Q: A tryptophan sits beside a strand on this target, an HTH asnC-type domain-containing protein from unclassified Actinomycetota. How does a 94-residue minibinder meet that site?

Target: MEGAVVQLDDIDWALLDELQRDGRAGFRELGRRVGLSAPAVTARVRRLEAAGIITGYRAVLEPGALGLPVLAFVRVSGAGGMEADAEFMGVAGSIPEIREVHRVTGAETYVMRVQVKTVQDLERVLRPLWRYGDTVTGVVMSMPIADRPITREMVG

Starting binder: MEVNLGQLLAVLAYSIEQFGEAAEETGDEKYIKGREEAKEFYEKFKKIAEKGKTVELTEDNERRLRKLAKLVPKIHHKKDPHSKIFLFPGSEDF

Backbone model:
Amino acid sequence: MEGAVVQLDDIDWALLDELQRDGRAGFRELGRRVGLSAPAVTARVRRLEAAGIITGYRAVLEPGALGLPVLAFVRVSGAGGMEADAEFMGVAGSIPEIREVHRVTGAETYVMRVQVKTVQDLERVLRPLWRYGDTVTGVVMSMPIADRPITREMVG
Amino acid sequence: MEVNLGQLLAVLAYSIEQFGEAAEETGDEKYIKGREEAKEFYEKFKKIAEKGKTVELTEDNERRLRKLAKLVPKIHHKKDPHSKIFLFPGSEDF
């Protein structure tokens, strides 16, 4: 694909905006918000889903309320070569506290999103990975900007 | 700086443990004093956490927490040379 951009009109963006705020909004309610009938909303949302623009809906949880107050970002360096990468991914994939692993540009660095009960748990979670590389961990103290919606302005 | 109290309390609890272990091992006054100050902060912020989820740190508290947070990563790193854990923004000092 030569970087084709799906053309979205004002109503498509209004629906995307509403659904990013309230993924449980019913299509009749969405229609009232954007000035369309429920069948018209259905057709547009299904097209956005089929185009891969809307990829899913899910509950968003508050980890602190579940006894998991510690969020950390962990950089792993020194994991070189394809064999080391595969072994690392196998070990990291077996650890549920590791919620994301990103291969980032630069010198074979991974960035991981880790959620745990205590800072001590970070040591336990990370120890199996130290054979693959050194870790540098930043514990998150706050998120002044978190998970804002994707807007039409960003696309231009 | 506004901080999440659950995360701050977790950082302080960890710091208390790390300072306590280092104080027992070395007898160094800096760890004894670090543990005392971390405990004072823990009790202060635990009380505040009964009323809300975040707190705005004063400049003095931020400076004092940052100073404490510079010591604990060094304790951890000595035990686990493959790992650095930074506990507060602007506290990196390796």

A: All structures and outcomes here are computed rather than measured, reflecting how a model judges each variant's interface. Binder H82, K84 and F86 pair backbone to backbone with the target strand at T135, T137 and V139. Binder D80, H82 and S83 rest against the tryptophan, W130, while V3, L8, F88 and P89 surround target M141. Binder Y14 and H76 hydrogen-bond to E123 on a target helix.

Q: The first round is N4Y+Y14G. Should I worry about binding, or not?

A: Yes, it is predicted to worsen greatly. Binder N4 pairs with the backbone of target M141, and Y14 covers target V119, Q120 and E123. The variant cannot be placed reliably. Glycine removes the ring and may loosen its helix, but either substitution could be responsible. The starting design stays.

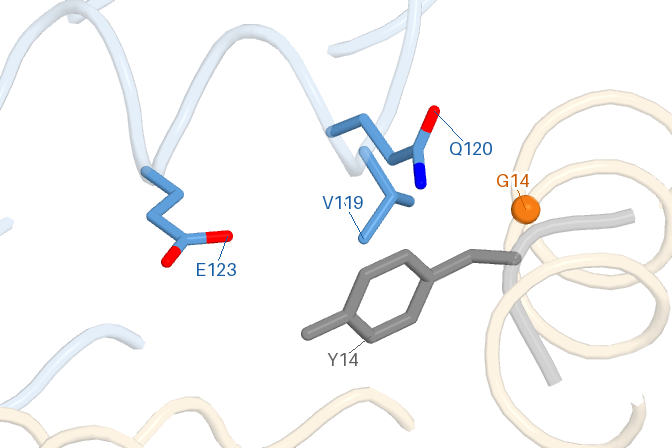
Y14G beside target V119, Q120 and E123, with the old side chain gray, the new one orange and target residues blue. In every panel, a dashed line is a polar contact in that particular model; the text counts only contacts that most of the models share.

Q: Suppose D80N+F86Y is introduced. What happens?

A: Binding likely improves, making this the best design so far. In a binder loop, D80 forms a salt bridge with target R127 but lies near the like-charged E123. Neutral N80 loses both interactions and still touches target W130. Binder Y86 keeps phenylalanine's strand pairing and contact with target V136. Relief of repulsion is plausible, though neither substitution is tested alone.

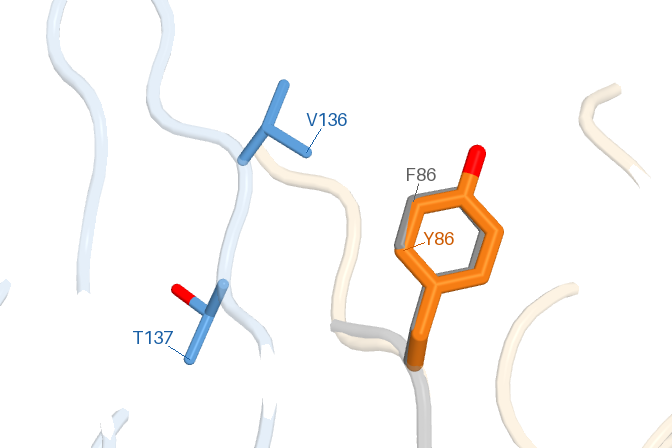
F86Y with target V136 and T137.

Q: Does binding rise after Y14V+H82K?

A: No, it is predicted to fall, so the pair is dropped. Binder V14 still touches target V119 and Q120, and binder E17 gains a hydrogen bond to Q120. In the loop, K82 replaces histidine's hydrogen bond to target D134 with a salt bridge. Valine is smaller than tyrosine and suits helices poorly, but this round cannot separate the substitutions.

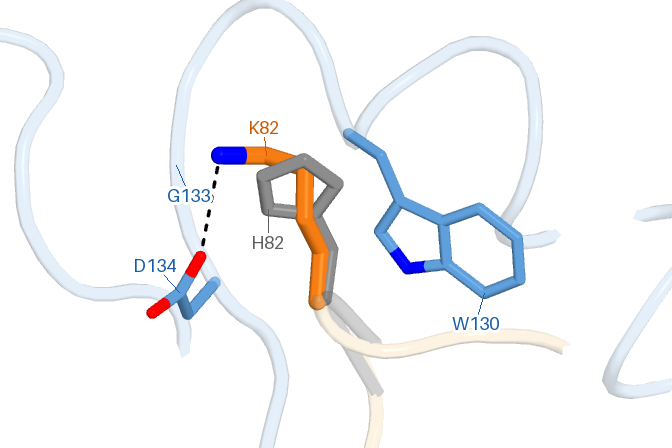
H82K with target W130, G133 and D134.

Q: What does V3K+I85R do to the strength of the complex?

A: It weakens it sharply in the prediction, and neither is kept. Binder V3 lies against target M141 and I85 against target T137, both from strands. Long, charged side chains may fit badly in these packed spots, but there is no trustworthy arrangement of the variant to inspect.

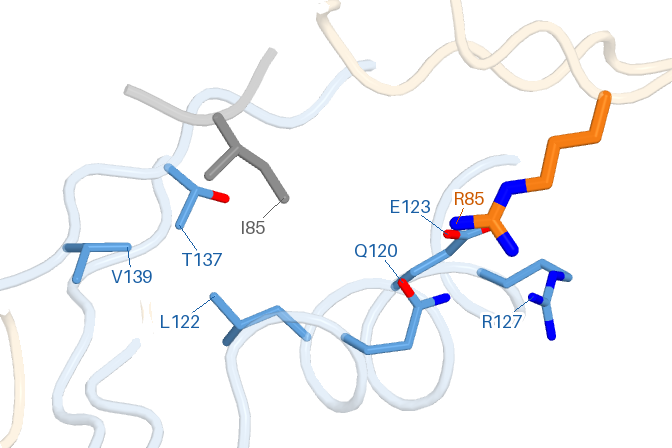
I85R overlaid on the earlier design's pose, with target Q120, L122, E123, R127, T137 and V139.

Q: Tighter or looser after N4L+Y14M?

A: Looser, the model predicts, so both are discarded. Binder L4 keeps its backbone bond to target M141 and adds contact with S142 and M143. Binder M14 still meets target V119 and Q120, while binder E17 and I85 gain contacts with Q120 and L122, respectively. These contacts don't explain the decline, although losing the aromatic ring at 14 may matter.

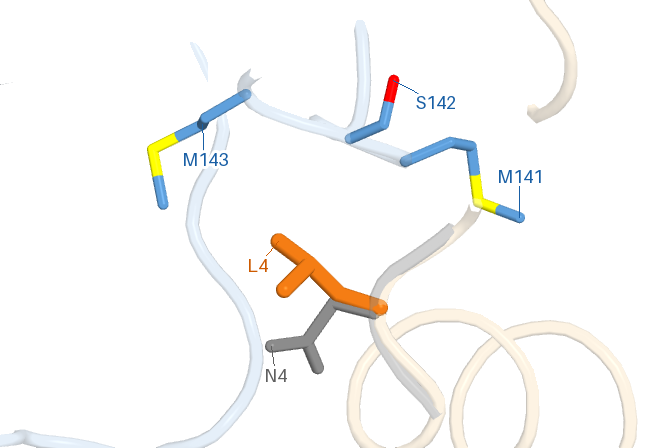
N4L with target M141, S142 and M143.

Q: How would you classify H82K alone: enhancing, neutral or detrimental?

A: Neutral for predicted affinity, so it is not adopted here. Like histidine, the lysine touches target W130 and pairs with the backbone of T135. Exchanging a hydrogen bond for a salt bridge at target D134 seems an even trade, which points to Y14V as the liability in the third round.

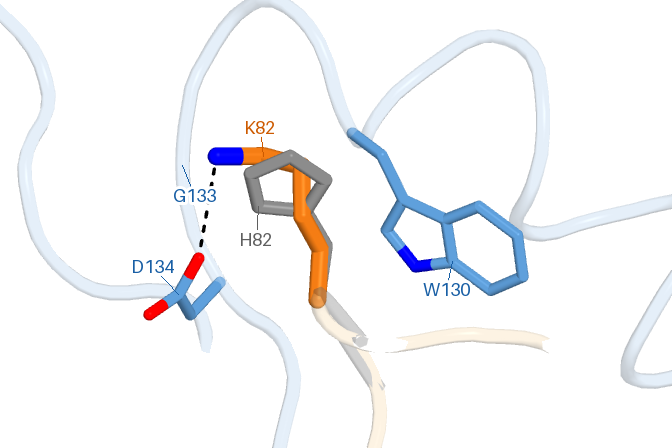
H82K beside target W130, G133 and D134.

Q: With H76N+P89A, is there any cause for concern?

A: Yes, binding is expected to worsen, and the pair is set aside. Binder H76 reaches target E123 from a helix, and P89 meets target M141 from a loop. Neither smaller replacement holds a steady contact, and binder E2 and N4 lose their bonds to target S142 and M141. New contacts from binder E17, N80 and I85 to the target helix apparently don't compensate.

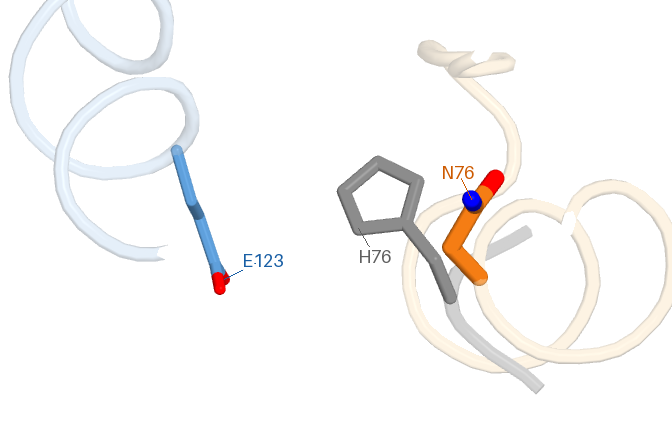
H76N with target E123.

Q: Suppose the binder takes L8Y+K84Q. What follows?

A: Predicted binding becomes much weaker, so neither carries forward. Binder Q84 preserves the strand pairing with target T135 and T137, and Y8 still touches target M141. However, binder E2, V3 and N4 lose their hold on target M141 and S142, despite gains elsewhere at P69, G138 and V139. The bulkier tyrosine may displace that first binder strand, though K84Q could contribute.

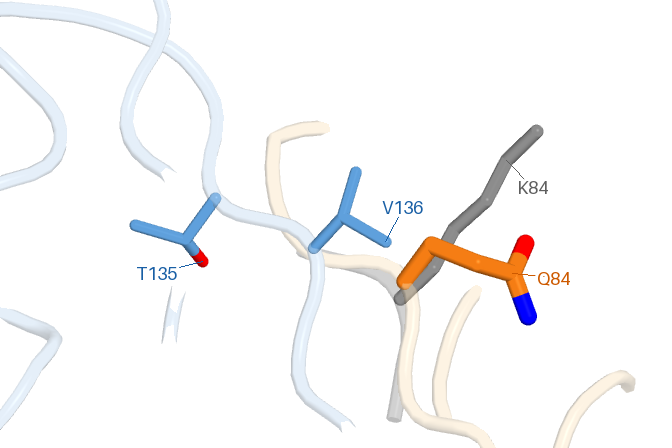
K84Q with target T135 and V136.

Q: Does binding rise with Q7A+H82K?

A: Yes, it rises in the model, and this becomes the best design so far. On the binder's first helix, Q7 touches target V140 and hydrogen-bonds to its backbone, whereas A7 only grazes target P69, V140 and M141. Binder K82 again bridges to target D134. Since H82K alone is neutral, the gain probably comes from Q7A or the combination, perhaps because a smaller side chain settles more easily.

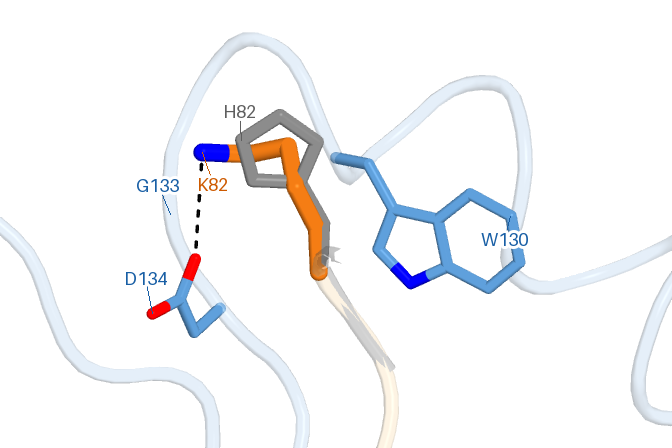
H82K near target W130, G133 and D134.

Q: What does P73G do to the complex?

A: It strengthens predicted binding and is carried forward. Neither proline nor glycine at this binder helix position touches the target steadily, but binder L87 now rests against target V119. Proline constrains the backbone and lacks an amide hydrogen, so removing it may let the binder adjust its fit.

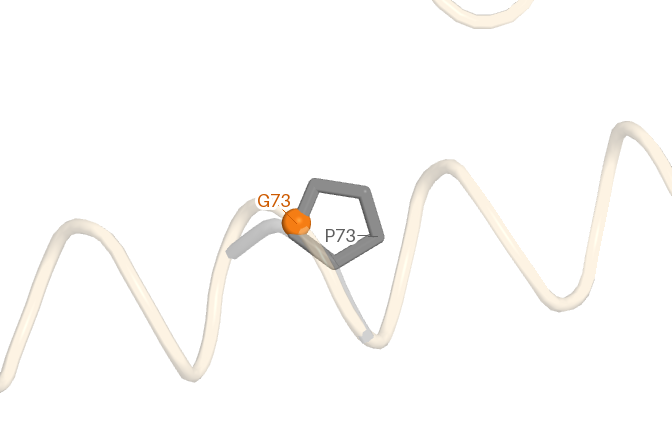
P73G, with no target residue near enough to draw.

Q: Tighter or looser with E2T+E17S?

A: Neither, really, by the prediction, so both glutamates stay. Binder T2 keeps the backbone hydrogen bond to target S142, which needs no particular side chain. The shorter S17 gives up glutamate's hydrogen bond and packing with target Q120, suggesting that this contact is dispensable.

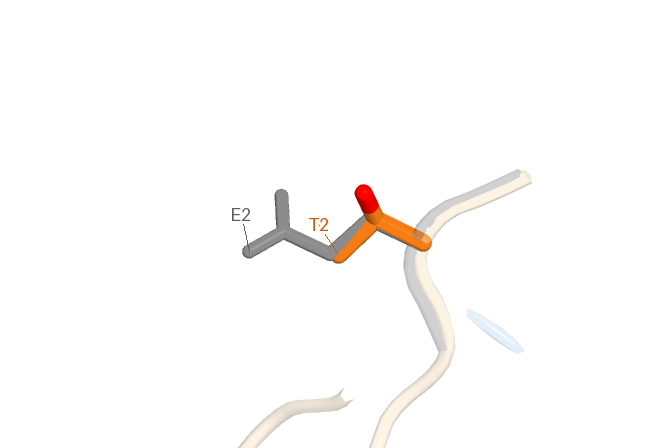
E2T, with no target residue close enough to show.

Q: Is K82R+L87R enhancing, neutral or detrimental?

A: Strongly detrimental to modelled affinity, and it is rejected. Binder R82 keeps lysine's contacts and adds a hydrogen bond to the backbone of target W130. Binder R87 trades leucine's packing on target V119 for glancing contact with V119, E123, V139 and M141, and binder P89 leaves M141. A charge in this largely nonpolar patch is the likelier cause, though it is not isolated.

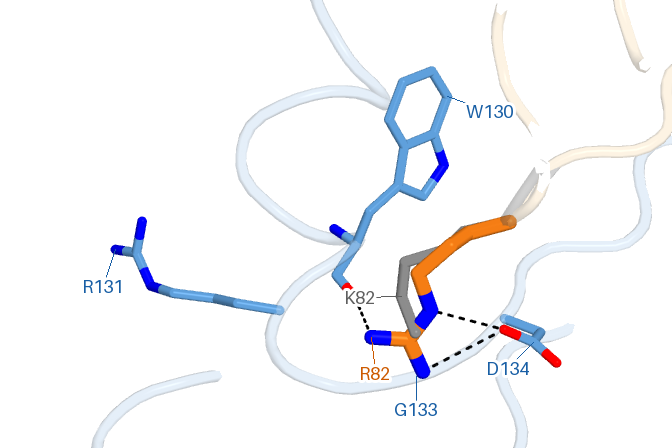
K82R with target W130, R131, G133 and D134.

Q: Next is L8A+E17D. Should that worry me?

A: No, computed binding is about the same, and the best design so far stands. Binder A8 only brushes target M141, and D17 only brushes target Q120, losing the hydrogen bond. Other binder residues around M141 may make up for the missing leucine.

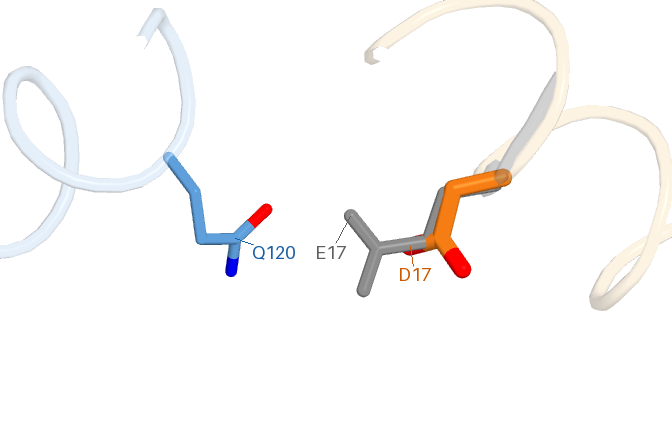
E17D with target Q120.

Q: Suppose S83Y+I85Q goes in. What happens to binding?

A: It is predicted to weaken greatly, so neither is retained. Both sit on the binder's pairing strand. Y83 extends serine's contact with target W130 to E123 and T135, and Q85 still meets target T137. Meanwhile, binder Y14 loses target E123 and L8 loses target M141. Crowding by tyrosine, or losing a nonpolar, strand-favoring isoleucine, could shift the fit.

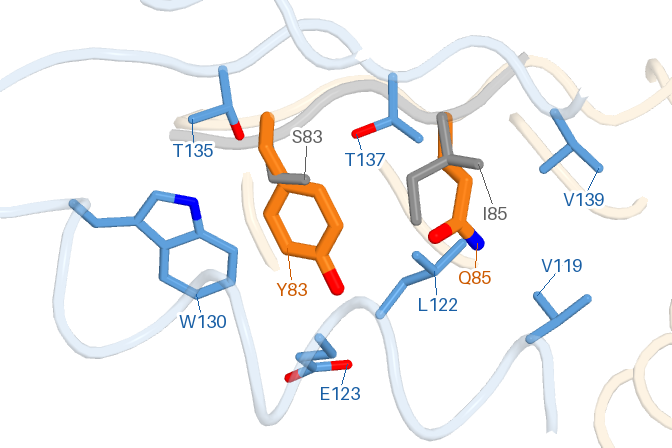
S83Y+I85Q with target V119, L122, E123, W130, T135, T137 and V139.

Q: Does binding rise after A7V+Y86V?

A: No, it stays flat in the prediction, and the pair is not taken up. Binder V7 turns alanine's light touch into packing against target V70 and M141. Binder V86 loses the ring's contact with target V136 but keeps the backbone bonds to T137 and V139. The effects may both be small, or may cancel.

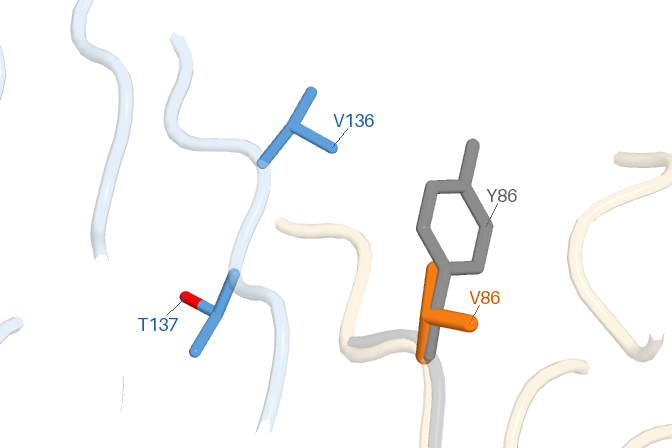
Y86V with target V136 and T137.

Q: Which design comes out best overall?

A: The one carrying Q7A+P73G+D80N+H82K+F86Y. It is predicted to bind far better than the start, with a confidently modelled interface.

Its sequence: MEVNLGALLAVLAYSIEQFGEAAEETGDEKYIKGREEAKEFYEKFKKIAEKGKTVELTEDNERRLRKLAKLVGKIHHKKNPKSKIYLFPGSEDF

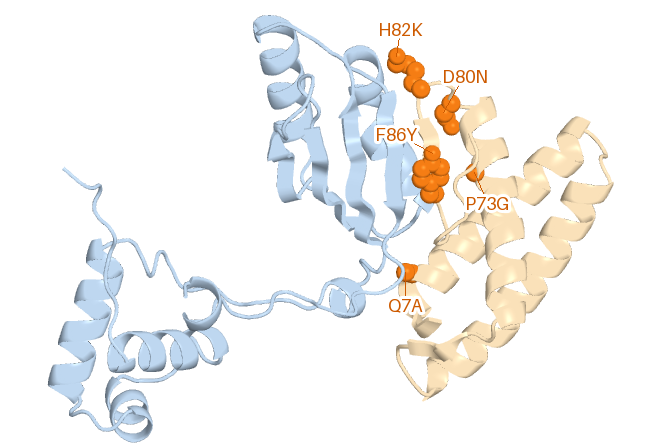
The whole final complex, with the target pale blue, the binder pale orange and side chains that differ from the start as orange spheres.

Q: What does this target want from a binder?

A: The predictions favor backbone pairing from binder positions 82, 84 and 86 to target T135, T137 and V139, and from position 4 to target M141. Around it, they favor nonpolar packing: binder V3 and P89 on target M141, I85 on T137, and L87 on V119. Binder Y14 and H76 supply hydrogen-bonding rings for target E123. Near target W130, the favored design has neutral N80, small S83 and a lysine at 82 facing target D134, though histidine does comparably. A small nonpolar residue suits binder position 7, and glycine beats proline at 73. Positions 2, 17 and 86 appear tolerant.

The predictions argue against positive charge at binder positions 3, 85 and 87, bulky rings at 8 and 83, and trimming 14, 76 or 89. Those warnings come from paired substitutions, so the blame on any one position remains an inference.